An aspartate on a target loop, flanked in sequence by a valine and a leucine, set a negative charge among the hydrophobic side chains of this site. The target was a DUF3997 domain-containing protein from Flavobacteriales, possibly just one domain of it, and the binder was an 81-residue helical miniprotein. All structures and outcomes here were computed, and none was measured.

Target: MKKFIYSILASILLSSCFSLYDNGSDTIVDGYEVIWVDLQQSRSLKKGDILIPAYIAAVGYNSKYIYSKQHPLLENSKEKINLSVTNYYIIERTLSFLQDKPVFGPFNKADFEKKCEQLAIDEPEFELTFPN

Starting binder: DNDYEKEPAERKFDKLRLLKKAGQPALVNVILKRLLKRIAAKPGLSGYKKKIVYKLIDYVENNDNVDLEIVIEKIKFVMGL

Here is the predicted structure of the unmutated complex.
């Protein structure tokens, strides 16, 4: 009786261990993905290695570029998102086997808009958003 | 039993390795501390293994640059992975 109850309880706890290893990814395009581990605040953009650090708030792309809004984490607590700061990044999408991808940023909004003009990114839309 | 848990745990560990490689060790420590606290709360954990978990929590709390592979190795031991 006690052994059966402990086995059932251990099975329930092992099933809830699924939340202990909670992690995931959202595909953007072409092997680029936003990954997270344990906390939504850990959302980072990668292809192979991480290219843009936590926290990814929004992502858009065209045929040549990926562009992202990112909020840094608070310095006194890495569990909280600093929503008062918005950084922008642009990644040049290449299909080559280059080890490093050109990552531009962090930009404020004004510098992001200037960079978009230089790269001919017209009216960038951030179609993928992540809650915070 | 144990084989089914290894794939999800290894995916989490791989993402922690990516975060650390990307220069986010403080975020890694926050996540490690959260995981270790949930492990310490599991019923049926032996006193010996529980002591290991508390030592790991202390290590993570007091070191900005933990040896992630040692911490992962000890977590695997405690969890039977």
């Amino acid at each position: 009786m006690k052994k059966f109850i402990y086995s059932i309880l251990a099975s329930i706890l092992l099933s809830s261990c699924f939340s202990l290893y909670d992690n995931g990814s959202d595909t953007i395009v072409d092997g680029y993905e936003v990954i997270w581990v344990d906390l939504q605040q850990s959302r980072s953009l990668k292809k192979g290695d991480i290219l843009i650090p936590a926290y990814i708030a929004a992502v858009g792309y065209n045929s040549k570029y990926i562009y992202s809004k990112q909020h840094p984490l608070l310095e006194n607590s890495k569990e909280k998102i600093n929503l008062s700061v918005t950084n922008y990044y642009i990644i040049e999408r290449t299909l080559s086997f280059l080890q490093d991808k050109p990552v531009f940023g962090p930009f404020n909004k004004a510098d992001f808009e200037k960079k978009c003009e230089q790269l001919a990114i017209d009216e960038p839309e951030f179609e993928l958003t992540f809650p915070n | 039993d144990n084989d089914y848990e290894k794939e999800p745990a290894e995916r989490k560990f791989d993402k922690l390795r990516l975060l650390k490689k990307a220069g986010q060790p403080a975020l890694v420590n926050v996540i490690l501390k959260r995981l270790l606290k949930r492990i310490a709360a599991k019923p049926g954990l032996s006193g010996y293994k529980k002591k290991i978990v508390y030592k790991l929590i202390d290590y993570v709390e007091n070191n900005d640059n933990v040896d992630l592979e040692i911490v992962i190795e000890k977590i695997k031991f405690v969890m039977g992975l």

That aspartate, Asp38, began in salt bridges with binder Lys12, Arg34 and Arg38. The binder's helix 1 ran past target Tyr21, Asn23, Val37 and Ile50, while helix 2 met Leu20, Leu39, Ser42 and Leu73. Each mutant carried edits to the binder and was compared with the reference, the best design up to that point.

The first mutant combined E5K and L35Y. Glu5 had no steady target contact, and Leu35, in helix 2, rested on target Leu20. The pair was predicted to be neutral, and the reference stayed. Neither new residue held a contact, and binder Lys12 left Leu20 while gaining a salt bridge to target Asp22, which may have offset the losses.

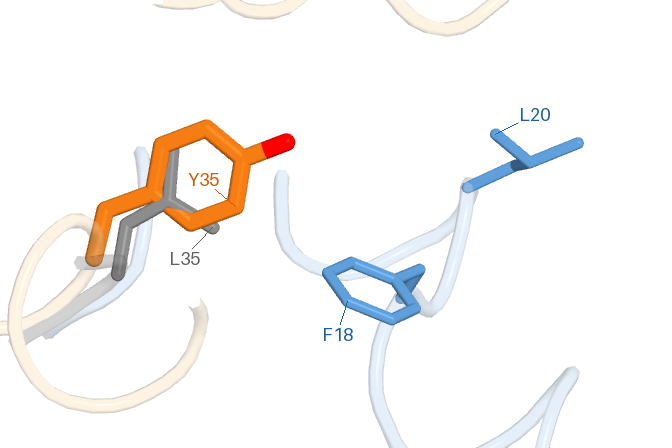
L35Y near target Phe18 and Leu20, with the old side chain gray, the new one orange and target residues blue. Throughout, dashed lines are the polar contacts of just the one model drawn; some don't hold up in repeat predictions, and the text doesn't count them.

E5R and A9G changed the same free glutamate and a helix 1 alanine that lay against target Tyr21. This mutant scored about level with the reference and was not kept. Neither new residue engaged the target, and binder Lys12 lost its bridge to Asp38, so those contacts seemed dispensable at this stage.

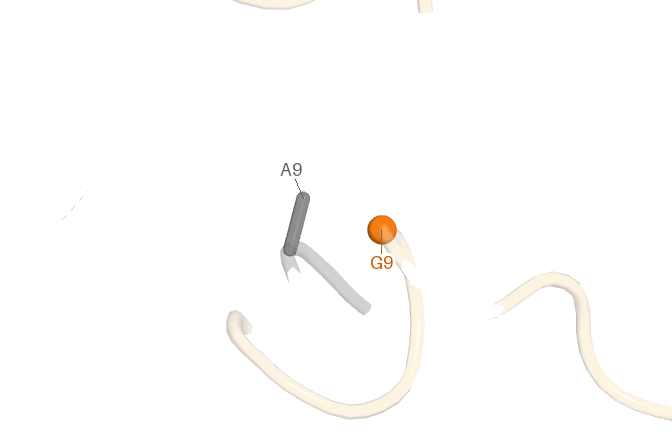
A9G, with the old binder laid onto the new pose and no target residue near enough to draw.

L16P and L19P replaced helix 1 leucines that both touched target Val37, with Leu19 also reaching Ile50. The result was a large predicted loss, and no reliable bound arrangement emerged. Proline lacks the amide hydrogen needed for helical hydrogen bonding, so the pair probably disrupted the helix.

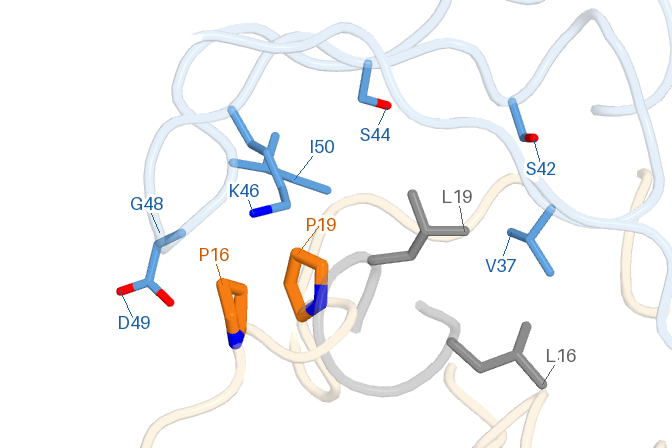
L16P and L19P, laid onto the earlier pose, near target Val37, Ser42 and Ile50.

The next mutant carried K15Q and Q24N. Lys15 hydrogen-bonded to target Asn23 and lay along Gly24, Ile35 and Val37; Gln24, in the loop after helix 1, touched Pro53 and bonded to the backbone of Ala54. The edits were expected to hurt badly. Gln15 kept the Asn23 bond but lost Gly24 and Ile35, while binder Asn24 only grazed target Lys78. The shorter amide plausibly could not reach Ala54, though its share of the loss was not isolated.

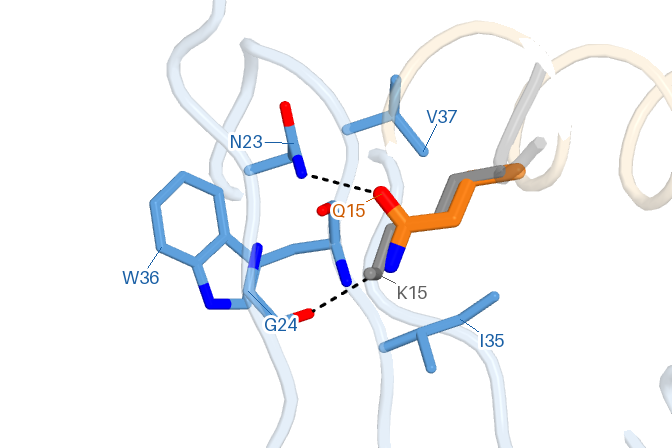
K15Q beside target Asn23, Gly24, Ile35 and Val37.

K15G removed that same lysine side chain, and M79K replaced a helix 4 methionine that brushed target Cys17, Leu20 and Tyr21. The mutant scored above the reference and replaced it. Both new residues made only faint contact, but binder Glu5 now met Tyr21, the backbone of Arg11 bonded to target Asn23, and Lys12 bonded to the backbone of Asp22. Losing bulk may have let helix 1 settle differently, although neither edit was tested alone.

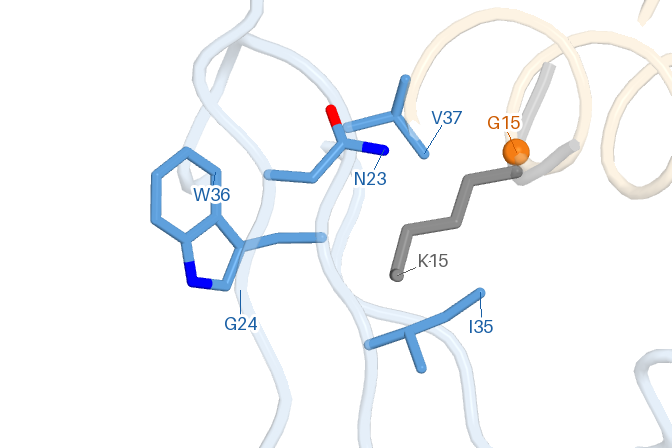
K15G beside target Asn23, Ile35 and Val37.

E5P and L19H followed. Glu5 by then packed against and hydrogen-bonded to target Tyr21, while Leu19 still covered Val37 and Ile50. The mutant was far inferior by the score, and the model could not place it with confidence. A polar imidazole may have suited that hydrophobic patch poorly, or proline may have disturbed the start of the helix.

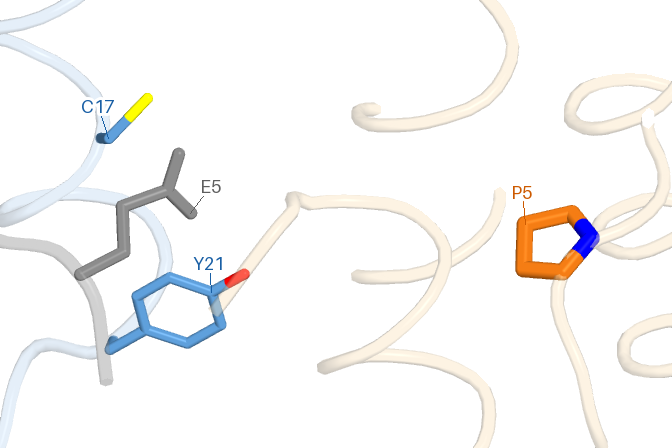
E5P, laid onto the earlier pose, near target Cys17 and Tyr21.

Y4D and V30E put acids in place of a helix 1 tyrosine resting on target Phe18 and a helix 2 valine against target Glu79. They were predicted to be deleterious. Asp4 held no contact, and Glu30 brought its negative charge close to Glu79. Lost aromatic packing and charge repulsion were both plausible causes.

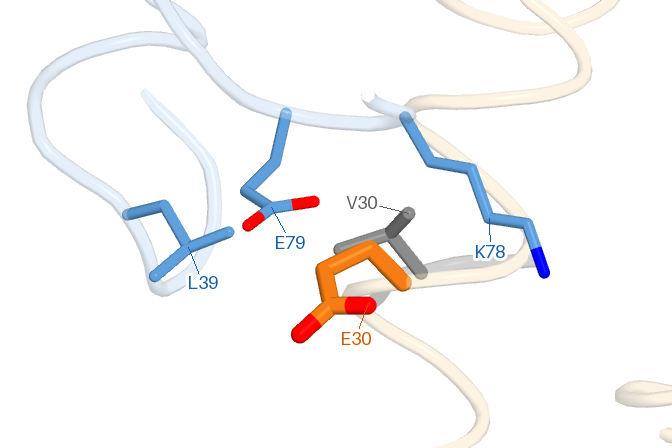
V30E near target Leu39, Lys78 and Glu79.

Y4K took away the same ring from target Phe18, while G15M gave a side chain to a glycine that only skimmed Asn23 and Val37. This mutant scored below the reference. Lys4 found no partner. Met15 packed against target Asn23, Ile35 and Val37, yet the bonds from binder Arg11 to Asn23 and Lys12 to Asp22 disappeared. Filling the gap may have undone the helix's new seating, though losing Tyr4 could also explain the result.

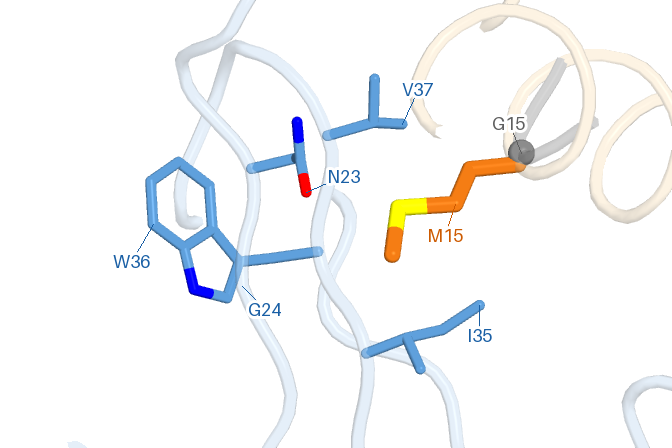
G15M beside target Asn23, Ile35 and Val37.

K12H and D14E were both in helix 1. Lys12 touched target Tyr21, hydrogen-bonded to Asn23 and the Asp22 backbone, and bridged to Asp38; Asp14 had no lasting contact. The pair gave a predicted gain and became the reference. His12 gave up the salt bridge but kept the Asn23 bond and nestled among Tyr21, Asp22, Val37 and Asp38. Binder Arg11 and the backbone of Pro8 also bonded to Asn23. Glu14 stayed free, so the compact, polar ring seemed the likelier contributor, though glutamate also favors helices more than aspartate does.

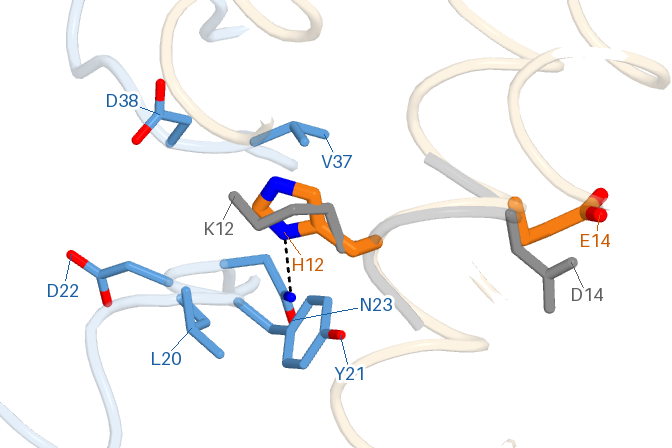
K12H and D14E, with target Tyr21, Asp22, Asn23, Val37 and Asp38.

L27Y enlarged a helix 2 leucine seated on target Ser42 and Leu73, and L81I altered the terminal residue, which grazed Tyr21. The mutant was inferior by the score. Tyr27 spread onto target Leu39, Gln41 and Lys78 and bonded to the Ser42 backbone, while Ile81 remained marginal. These richer contacts did not explain the loss.

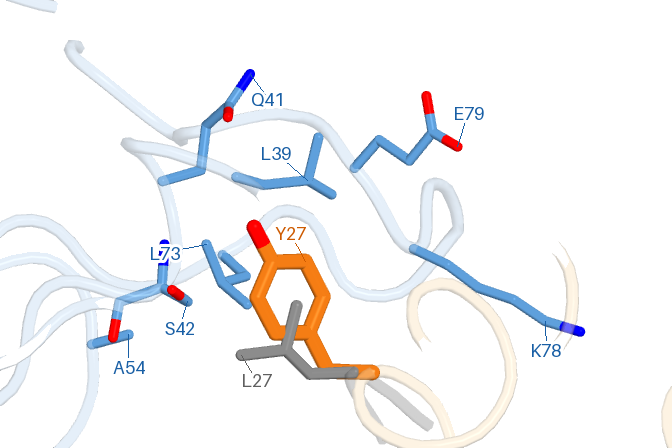
L27Y among target Leu39, Gln41, Ser42, Leu73 and Lys78.

P8M and L19M introduced methionines into helix 1. Pro8 had leaned on target Tyr21 and bonded to Asn23 through its backbone, and Leu19 had covered Val37 and Ile50. The edits were expected to help, and both were carried forward. Met8 kept the backbone bond but left Tyr21, while Met19 retained its hydrophobic partners and added target Ser42. Methionine's flexible reach may have fitted better, and removing proline may have steadied the helix.

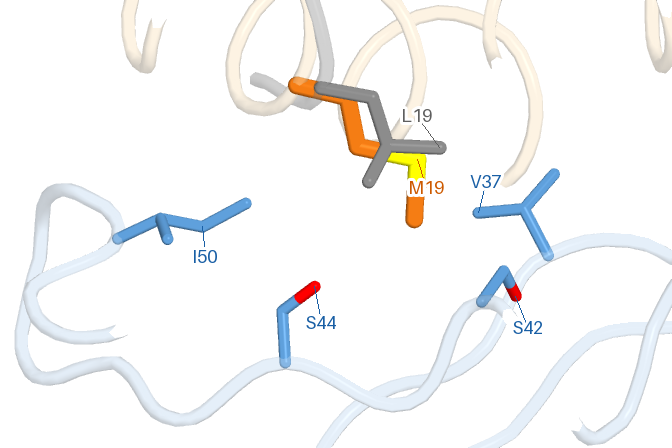
L19M beside target Val37, Ser42 and Ile50.

L35R and L81E put charges where Leu35 touched target Leu20 and Tyr21 and Leu81 brushed Tyr21. The mutant scored far below the reference. Arg35 bridged to target Asp38 and bonded to the Leu20 backbone, and Glu81 still made little contact, but binder Arg11 and His12 both lost their bonds to Asn23. Another arginine beside binder Arg34 and Arg38 may have crowded the area with positive charge, a problem the earlier tyrosine would not have posed.

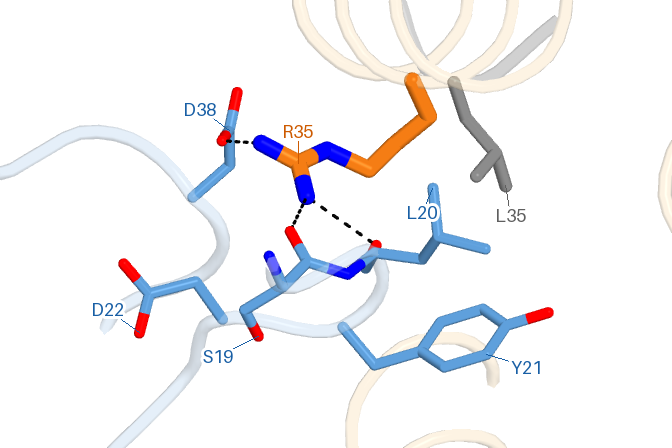
L35R near target Leu20, Tyr21 and Asp38.

F13N and L27A replaced a helix 1 phenylalanine at the edge of target Tyr21 and the leucine on Ser42 and Leu73. Together they were predicted to be strongly deleterious. Neither smaller residue held the target, and the bonds from binder Arg11 and His12 to Asn23 again vanished. Alanine probably left a gap, while losing Phe13 may have loosened the binder's own packing.

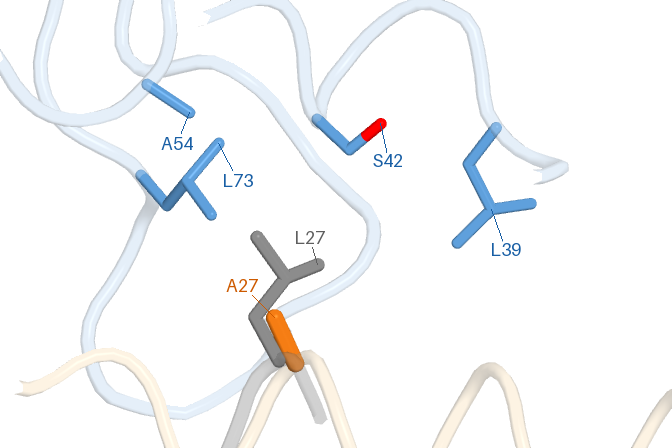
L27A near target Leu39, Ser42 and Leu73.

F13W and M19Y enlarged that phenylalanine and the methionine lying across target Val37, Ser42 and Ile50. The score was essentially unchanged, and the reference stood. Trp13 packed on Tyr21, and Tyr19 added hydrogen bonds to Ser42 and the Val37 backbone. However, binder Leu16 lost Val37 and Leu27 lost Leu73, suggesting that new contacts had displaced old ones.

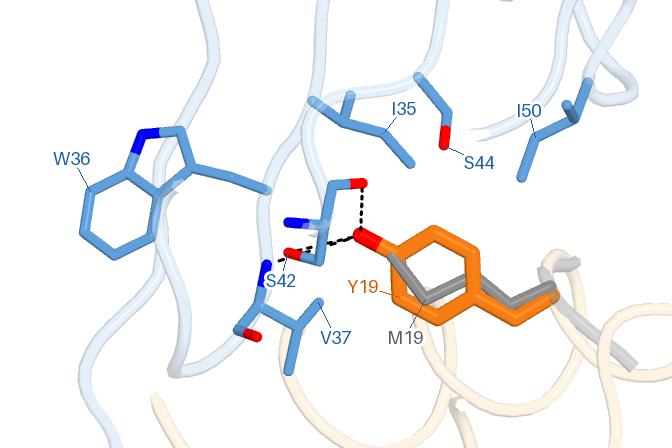
M19Y beside target Val37, Ser42 and Ile50.

R34Y and K42E each removed a positive charge. Arg34, in helix 2, bridged to target Asp38 and touched Leu39; Lys42, in the following loop, lay on Leu20. A large predicted loss followed. Tyr34 kept the packing without the bridge, Glu42 hardly reached Leu20, and binder Met8, Arg11 and His12 lost their bonds to Asn23. The more negative binder probably matched this acidic region less well.

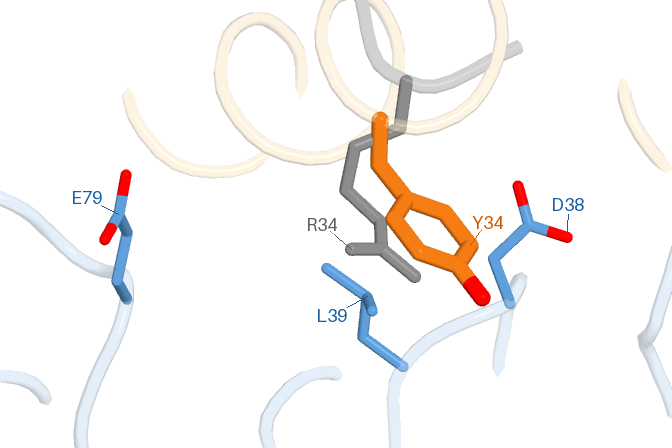
R34Y beside target Asp38, Leu39 and Glu79.

E5M and A9L made two helix 1 residues more hydrophobic, both already against target Tyr21. They were expected to hurt, and were not kept. Both still touched Tyr21, joined by binder Met8, but binder Leu35 and Lys79 lost target Leu20. Extra bulk around the tyrosine may have shifted the neighboring helices.

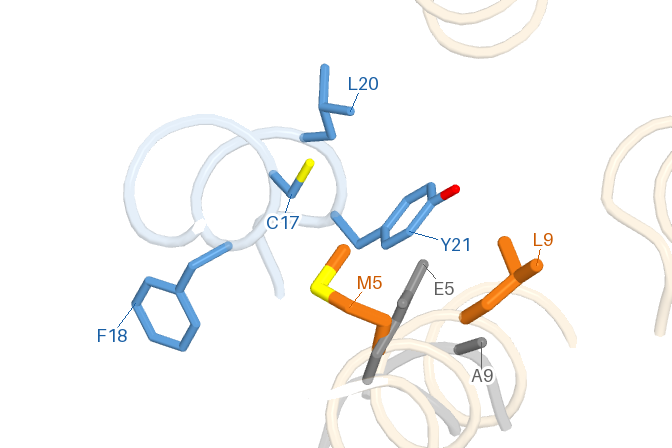
E5M and A9L near target Phe18, Leu20 and Tyr21.

The best design overall was the P8M and L19M mutant, which also carried K12H, D14E, K15G and M79K. It scored far above the start, with a confidently predicted interface.

Final binder: DNDYEKEMAERHFEGLRLMKKAGQPALVNVILKRLLKRIAAKPGLSGYKKKIVYKLIDYVENNDNVDLEIVIEKIKFVKGL

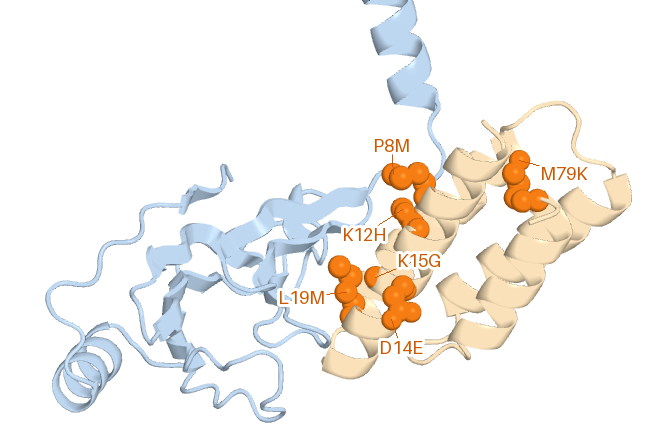
The final complex, with the target pale blue, the binder pale orange and the changed side chains as orange spheres.

Because edits came in pairs, the preferences at single positions remained inferences. Along helix 1, the predictions favored hydrogen bonds to target Asn23 from binder His12, Arg11 and the backbone at position 8, with glycine at 15. They favored hydrophobic cover for target Val37 and Ile50, with leucine at binder position 16 and methionine at 19, where tyrosine was also tolerated. Near target Phe18 and Tyr21, they favored keeping an aromatic residue at binder positions 4 and 13 and a small one at 9.

Further along the binder, the predictions favored Gln24 reaching the backbone of target Ala54, Leu27 on target Ser42 and Leu73, an uncharged residue at 35 and Lys42 by target Leu20, and Arg34 and Arg38 paired with target Asp38. They disfavored prolines in the middle of helix 1, an acid facing target Glu79, and edits that cost the Asn23 bonds, even when new contacts formed elsewhere.